# Mutating a minibinder against a CheX-like protein

A tyrosine in a loop, near a proline and several acidic side chains, marked the binding site on the target, a chemotaxis phosphatase CheX-like protein from Desulfobotulus. Every structure and change in binding described here was computed, not measured.

Target sequence: MEQNLKKAMQNSISEVLGTMFYMPLEFDPDETLSGSRLLSLPDIQASILCFDGPFSGCLVMLVPGELLALMTADFMGEREVSAMDMEGTLKEITNMVAGNTFSNYDCHMEFCLGIPEIIDAANGSHGVFSRKGIFLMVESVDGPLGVWMGLGA

Starting binder: NEELKKLLSFFDQLMEMLAEVVKRDPKAAQKYFDKAMKAVDLMREEFPDDPEVQEEAKKMEKEAKEVMSKA

Folding the sequences together gives this model.
């Protein structure tokens, strides 16, 4: 389950960011959430989408604020973007990655996907980061980002 | 060198995406081209004293511009 789910997450984020944000990606397969230090960044932006079905959990997109600003500008075709634009973009990314992940994992499984919400991920205090989960460390030409899937209810 | 391999991989992926859209979607092509040029610029900046990397960056820039000229 975990290895196939991690692969589906990789394929999902590659498809979404490559086509919608013009961002090819590379992955660091040995990196952990704590080792990455993404949660230690004071400007880390996070969006969470919880799901329920054959198994339950939450998917979290973790994007440093400077990178999110660049991604938002590319997505919108603008030079300058607002904080609301950045939050909206991050939520849309989260929604697309979550939907695409479960479609790639097993298109016959039925999941009920929640609505993406912005959360405070700084210093890793949110309970989702204490769950057993799957982490992707993602490299791009504009810098690193992460995807965390915290499993369980 | 691991950083150089990543930059080359990003450029190769961007050139694939650029070639796919260059005739049918000029706006997307410009976006992929700009990102490809950023990878080239990073190669120049990160390896300033490596003449082989500097020559490769020139070839990569020429390749990307040739693809865009077919738009």
């Amino acid at each position: 389950m975990e290895q196939n789910l991690k692969k589906a997450m990789q394929n999902s984020i590659s498809e979404v960011l490559g086509t919608m944000f013009y961002m090819p990606l590379e992955f660091d397969p040995d990196e952990t959430l704590s080792g990455s230090r993404l949660l230690s960044l004071p400007d880390i932006q996070a969006s969470i989408l919880c799901f329920d079905g054959p198994f339950s959990g939450c998917l979290v997109m973790l994007v440093p604020g400077e990178l999110l600003a660049l991604m938002t500008a590319d997505f919108m075709g603008e030079r300058e973007v607002s904080a609301m634009d950045m939050e909206g973009t991050l939520k849309e990314i989260t929604n697309m990655v979550a939907g695409n992940t479960f479609s790639n994992y097993d298109c016959h499984m039925e999941f009920c996907l929640g609505i993406p919400e912005i959360i405070d991920a700084a210093n890793g205090s949110h309970g989702v980061f204490s769950r057993k989960g799957i982490f992707l460390m993602v490299e791009s030409v504009d810098g690193p980002l992460g995807v965390w899937m915290g499993l369980g209810a | 060198n691991e950083e150089l391999k990543k930059l080359l991989s990003f450029f190769d992926q961007l050139m694939e995406m650029l070639a796919e859209v260059v005739k049918r979607d000029p706006k997307a092509a410009q976006k992929y081209f700009d990102k490809a040029m950023k990878a080239v610029d990073l190669m120049r900046e990160e390896f300033p004293d490596d003449p082989e990397v500097q020559e490769e960056a020139k070839k990569m820039e020429k390749e990307a511009k040739e693809v865009m000229s077919k738009a």

The binder's first helix lay along target P24, L25 and E26, while its second faced that tyrosine, Y22, and target D74 and D142. Each design was made from the running best and compared with it.

## Design 1: L14K/Y32F/K35R

Binder L14 rested on target P24, binder Y32 touched target Y22 and hydrogen-bonded to the G18 backbone, and binder K35 formed salt bridges with target D74 and D142. Mutating them together was predicted to weaken binding greatly. No reliable complex emerged. A charge at a nonpolar contact, a missing hydroxyl or a bulkier cation could each have been responsible.

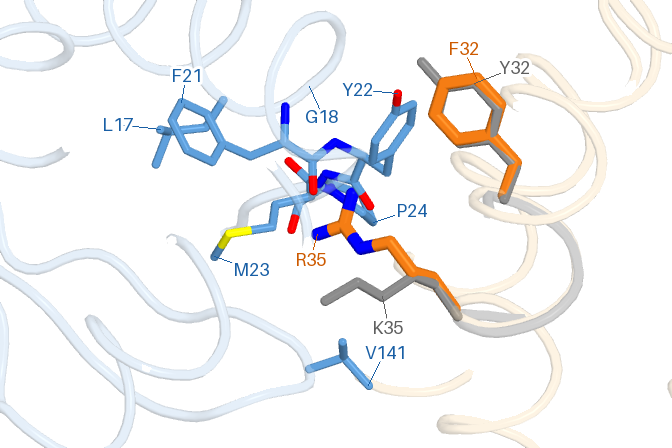
K35R and Y32F overlaid on the earlier pose near target G18, Y22 and V141, with old side chains gray, new ones orange and target residues blue. Dashes in these pictures mark polar contacts in a single prediction; only those that persist from model to model count as bonds in the text.

## Design 2: Y32W

Tryptophan replaced the binder tyrosine that met target G18 and Y22. Predicted binding weakened, and the binder's placement became uncertain. The larger ring probably could not reproduce the tyrosine's hydrogen bond to the backbone.

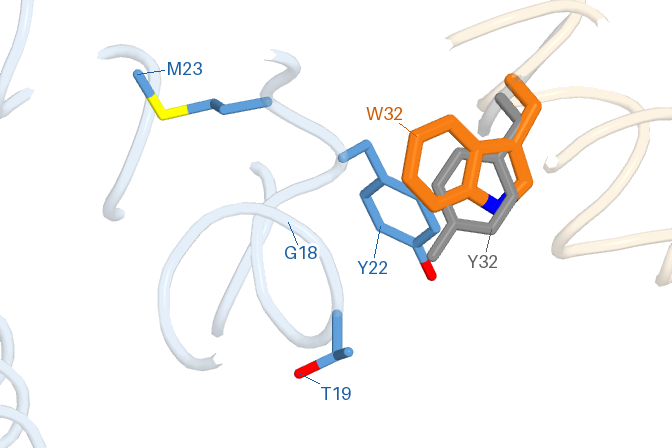
Y32W beside target G18, T19 and Y22.

## Design 3: K6V

Binder K6, in the first helix, only grazed target E139. Valine left predicted binding essentially unchanged and was not kept. It brushed target E26 instead, apparently trading one marginal contact for another.

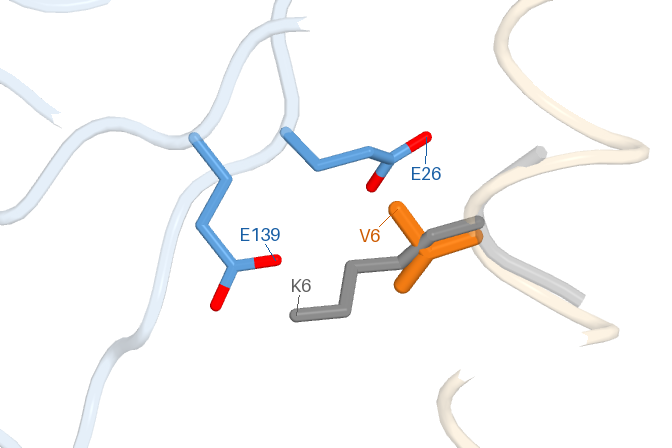
K6V with target E26 and E139.

## Design 4: K35H

Binder K35 bridged target D74 and D142. Histidine in its place was predicted to weaken binding. The complex could not be modelled confidently, but a shorter, mostly neutral side chain seemed poorly suited to pairing with those carboxylates.

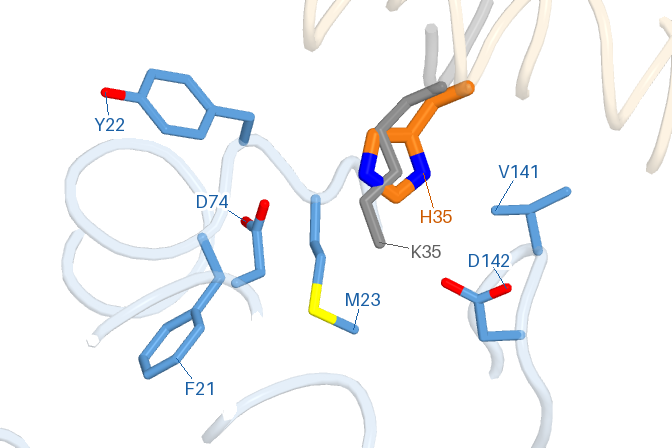
K35H near target Y22, D74 and D142.

## Design 5: F10L/K38Y

Binder F10 sat between target stretches P24 to E26 and E139 to V141, while binder K38 formed a salt bridge with target D142. The pair of mutations was predicted to strengthen binding, giving a new running best.

Leucine kept the phenylalanine's partners except E139, tyrosine exchanged the salt bridge for contact with target V141, and binder S9 settled against target E26. Leucine may have fitted more easily than a rigid ring, though this design alone could not separate the mutations.

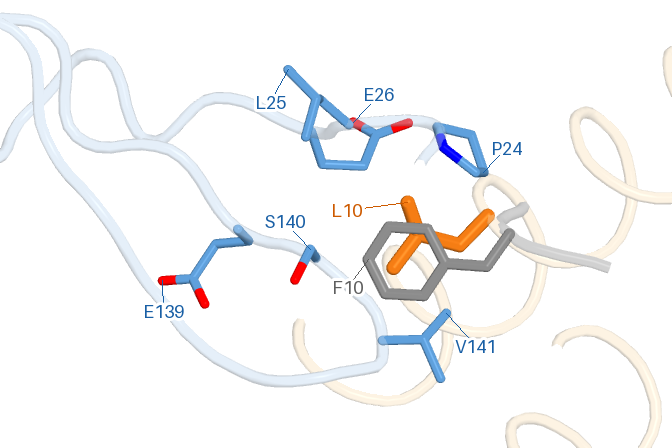
F10L among target P24, L25, E26 and V141.

## Design 6: K6V

In the new running best, binder K6 skimmed target E26, D28 and E139. This time valine strengthened predicted binding and was carried forward. It packed against target E26, which it had merely brushed in design 3. Its value apparently depended on the surrounding residues, perhaps the smaller L10 one helical turn away.

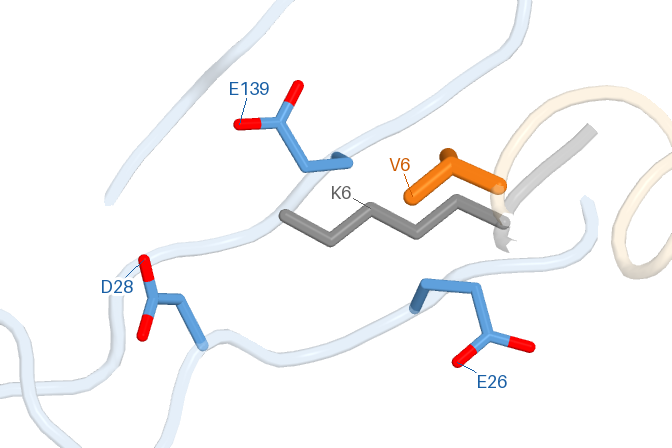
K6V near target E26, D28 and E139.

## Design 7: L14N

Binder L14 leaned on the ring of target P24. With asparagine there, predicted binding fell sharply. No dependable pose was found, plausibly because a small polar amide made a poor partner for proline's nonpolar surface. The lysine in design 1 may have shared that problem.

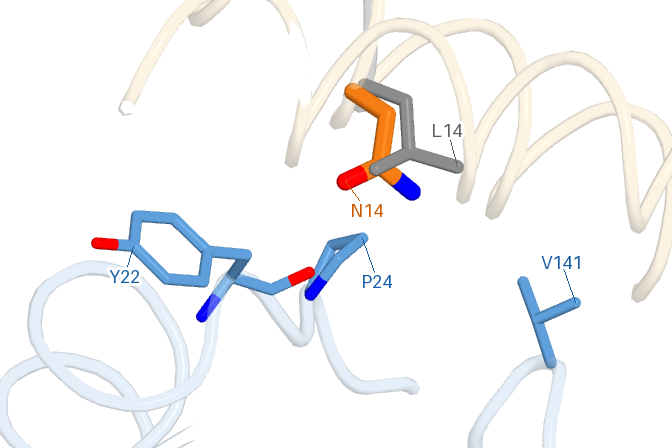
L14N overlaid on the earlier pose beside target Y22, P24 and V141.

## Design 8: Y32W

Binder Y32 still held the target's G18 backbone and lay against Y22. In this background, tryptophan was predicted to weaken binding severely. The pose was again unresolved, suggesting that gains elsewhere had not made the tyrosine dispensable.

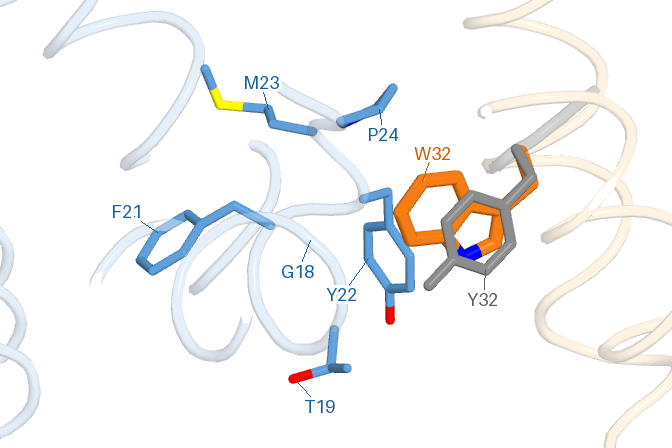
Y32W overlaid on the earlier pose near target G18, Y22 and P24.

## Design 9: S9T/Y32L/A39Q

Binder S9 hydrogen-bonded to target E26, binder Y32 engaged target G18 and Y22, and binder A39 touched target V141. The combination was predicted to make binding much weaker. Without a trustworthy structure, the cause remained open. Leucine lacked tyrosine's ring and hydroxyl, but threonine's branch or glutamine's length could also have crowded the interface.

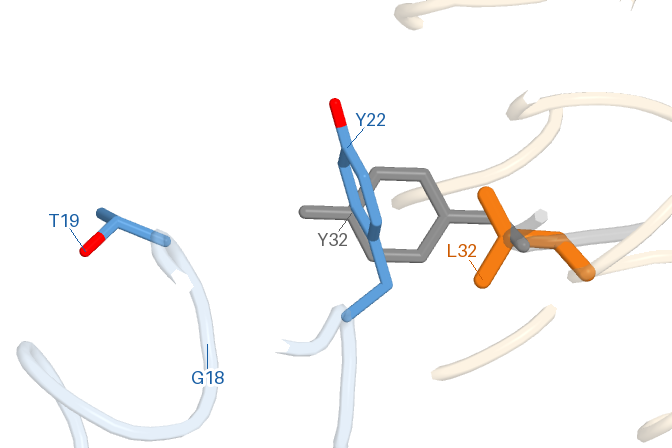
Y32L beside target G18, T19 and Y22.

## Design 10: L10Y

Binder L10 nestled among target P24, L25, E26, S140 and V141. Tyrosine brought a large predicted loss of binding. No convincing pose remained. Since the similarly sized phenylalanine had been accommodated at the start, burial of the added hydroxyl was a likely cost, along with bulk.

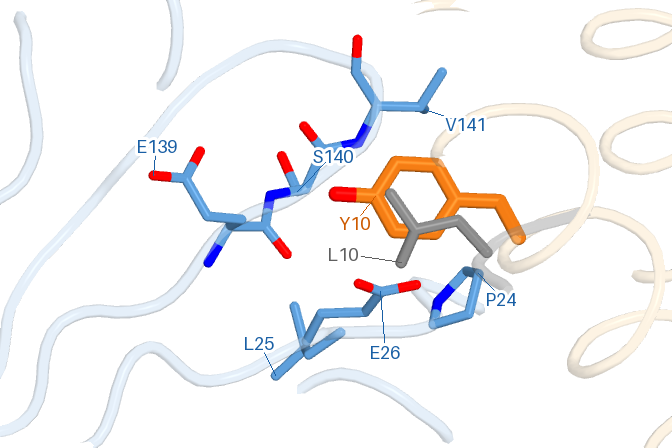
L10Y among target P24, E26, S140 and V141.

## Design 11: Y38K

Binder Y38 lay against target V141. Restoring lysine was predicted to strengthen binding, and this became the running best. Lysine kept that contact and regained the salt bridge to target D142, which probably outweighed binder A39 losing touch with V141.

The binder now differed from design 3 only by F10L, pointing to leucine as the useful half of design 5.

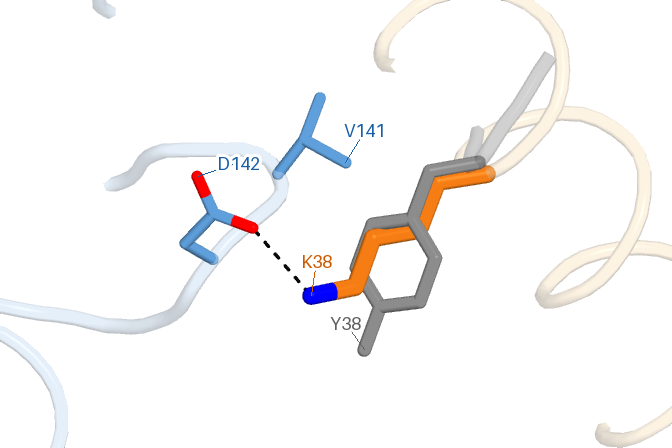
Y38K with target V141 and D142.

## Design 12: E3R/K5R/P51E

Binder E3 and K5 in the first helix and P51 in the third had no lasting contact with the target. Together, the mutations strengthened predicted binding, and all were kept.

Binder R5 formed a salt bridge with target E26, binder R3 grazed target E139, and binder E51 remained outside the interface. Binder K35 gained contact with target V141, while binder Q13 lost a hydrogen bond to target E26. The new ion pair and added positive charge near an acidic patch were plausible reasons, though no mutation was tested alone.

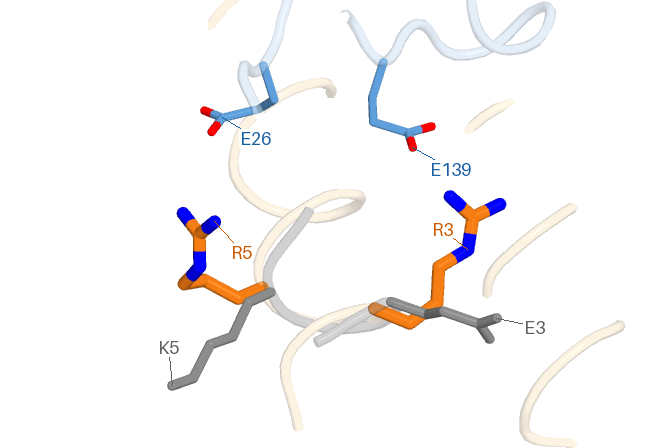
K5R and E3R near target E26 and E139.

## Design 13: Y32W/K35Q/A71S

Binder Y32 met target G18 and Y22, and binder K35 touched target Y22 and V141 while bridging D74 and D142. The binder's terminal A71 had no steady partner. This set was predicted to weaken binding.

Tryptophan rested on G18 and Y22 without the backbone hydrogen bond, and glutamine kept only Y22. Among other shifts, binder R3 gained a hydrogen bond to the target's V141 backbone, while binder V6 and M17 lost packing. The new contacts apparently could not replace the lost polar anchors.

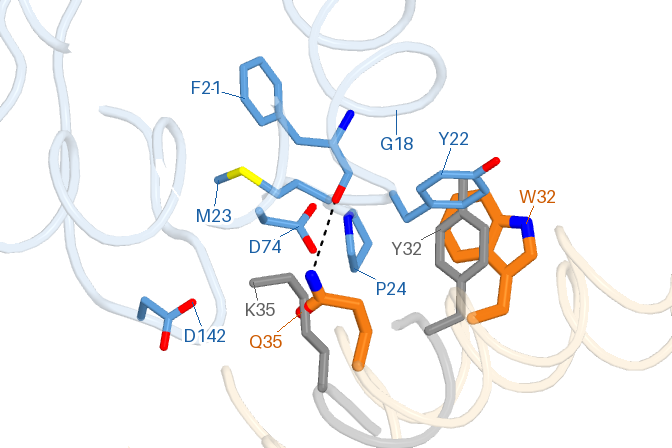
K35Q and Y32W near target G18, Y22, D74 and D142.

## Design 14: K35Q/M68H

Binder K35 paired with target D74 and D142, whereas M68, in the binder's third helix, made no persistent target contact. Predicted binding weakened greatly. Glutamine managed a hydrogen bond to D142, and histidine stayed clear of the target. Losing the charge probably hurt, although M68H might have disturbed the binder's fold. The contacts did not explain why the loss exceeded that in design 13.

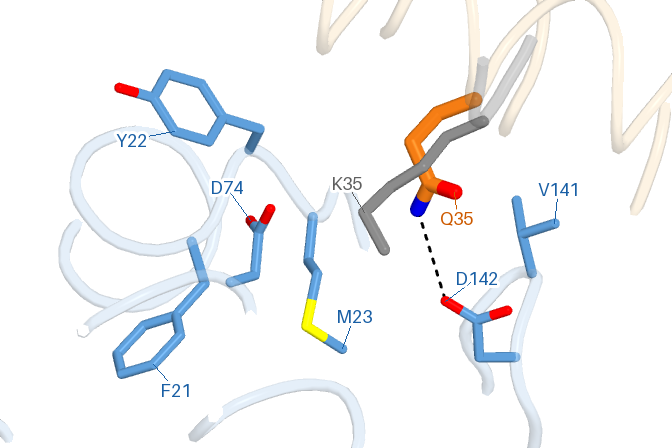
K35Q beside target Y22, D74 and D142.

## Design 15: L10V/Y32R/K35P

Binder L10 touched target L25, E26, S140 and V141, while binder Y32 and K35 lay against target Y22 and made their polar links to G18, D74 and D142. A steep drop in binding was predicted. The binder could not be placed reliably. Proline likely disrupted the second helix as well as removing the salt bridges, while valine may have been too short and arginine a poor substitute for a ring.

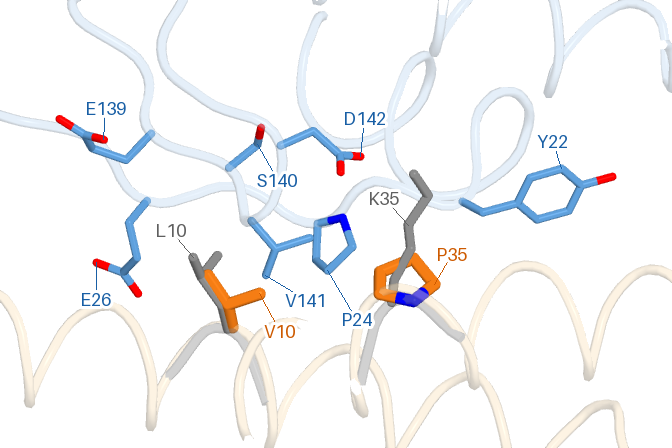
L10V and K35P overlaid on the earlier pose near target Y22, E26, V141 and D142.

## Design 16: Y32W/K35Q/R44K

Binder Y32 bonded to target G18 and binder K35 to target D74 and D142, while R44, further along the same helix, had no stable target contact. The mutations were predicted to weaken binding.

As in design 13, tryptophan and glutamine both touched target Y22, but the backbone hydrogen bond and salt bridges were gone. Binder K44 found no target partner. The similar result with a different accompanying mutation implicated the shared pair.

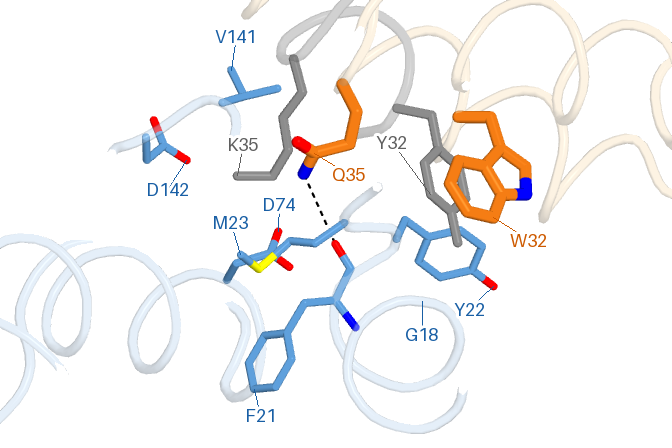
K35Q and Y32W among target G18, Y22, D74 and V141.

## The resulting binder

Design 12 was the best overall. It carried E3R/K5R/K6V/F10L/P51E and was predicted to bind far more strongly than the start, with a confidently modelled interface.

Final binder: NERLRVLLSLFDQLMEMLAEVVKRDPKAAQKYFDKAMKAVDLMREEFPDDEEVQEEAKKMEKEAKEVMSKA

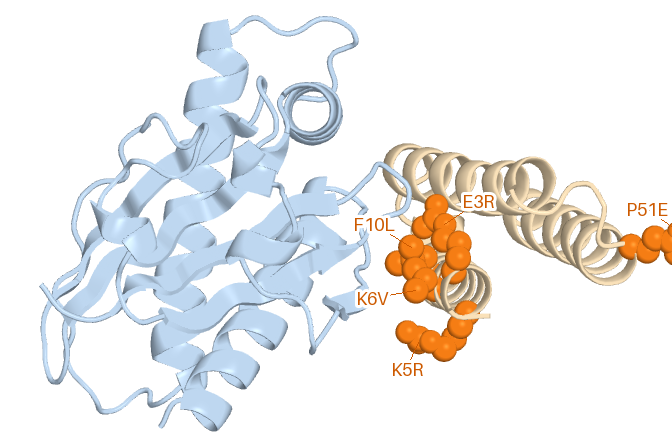
The whole final complex, with the target pale blue, the binder pale orange and side chains that differ from the start as orange spheres.

## What the target wanted from a binder

On the binder's first helix, the predictions favored aliphatic side chains: V6 against target E26, L10 between target L25 and V141, and L14 and M17 against target P24. Polar residues complemented them, with binder R5 and S9 engaging target E26 and binder Q13 hydrogen-bonding to the target's L25 backbone.

On the second helix, they favored tyrosine at position 32, offering a ring to target Y22 and a hydrogen bond to the G18 backbone. Binder lysines at 31, 35 and 38 matched the acidic surface formed by target D74 and D142.

The predictions argued against aromatic rings at binder position 10, polar side chains at 14, tyrosine in place of K38, and every tested design that replaced Y32 or K35.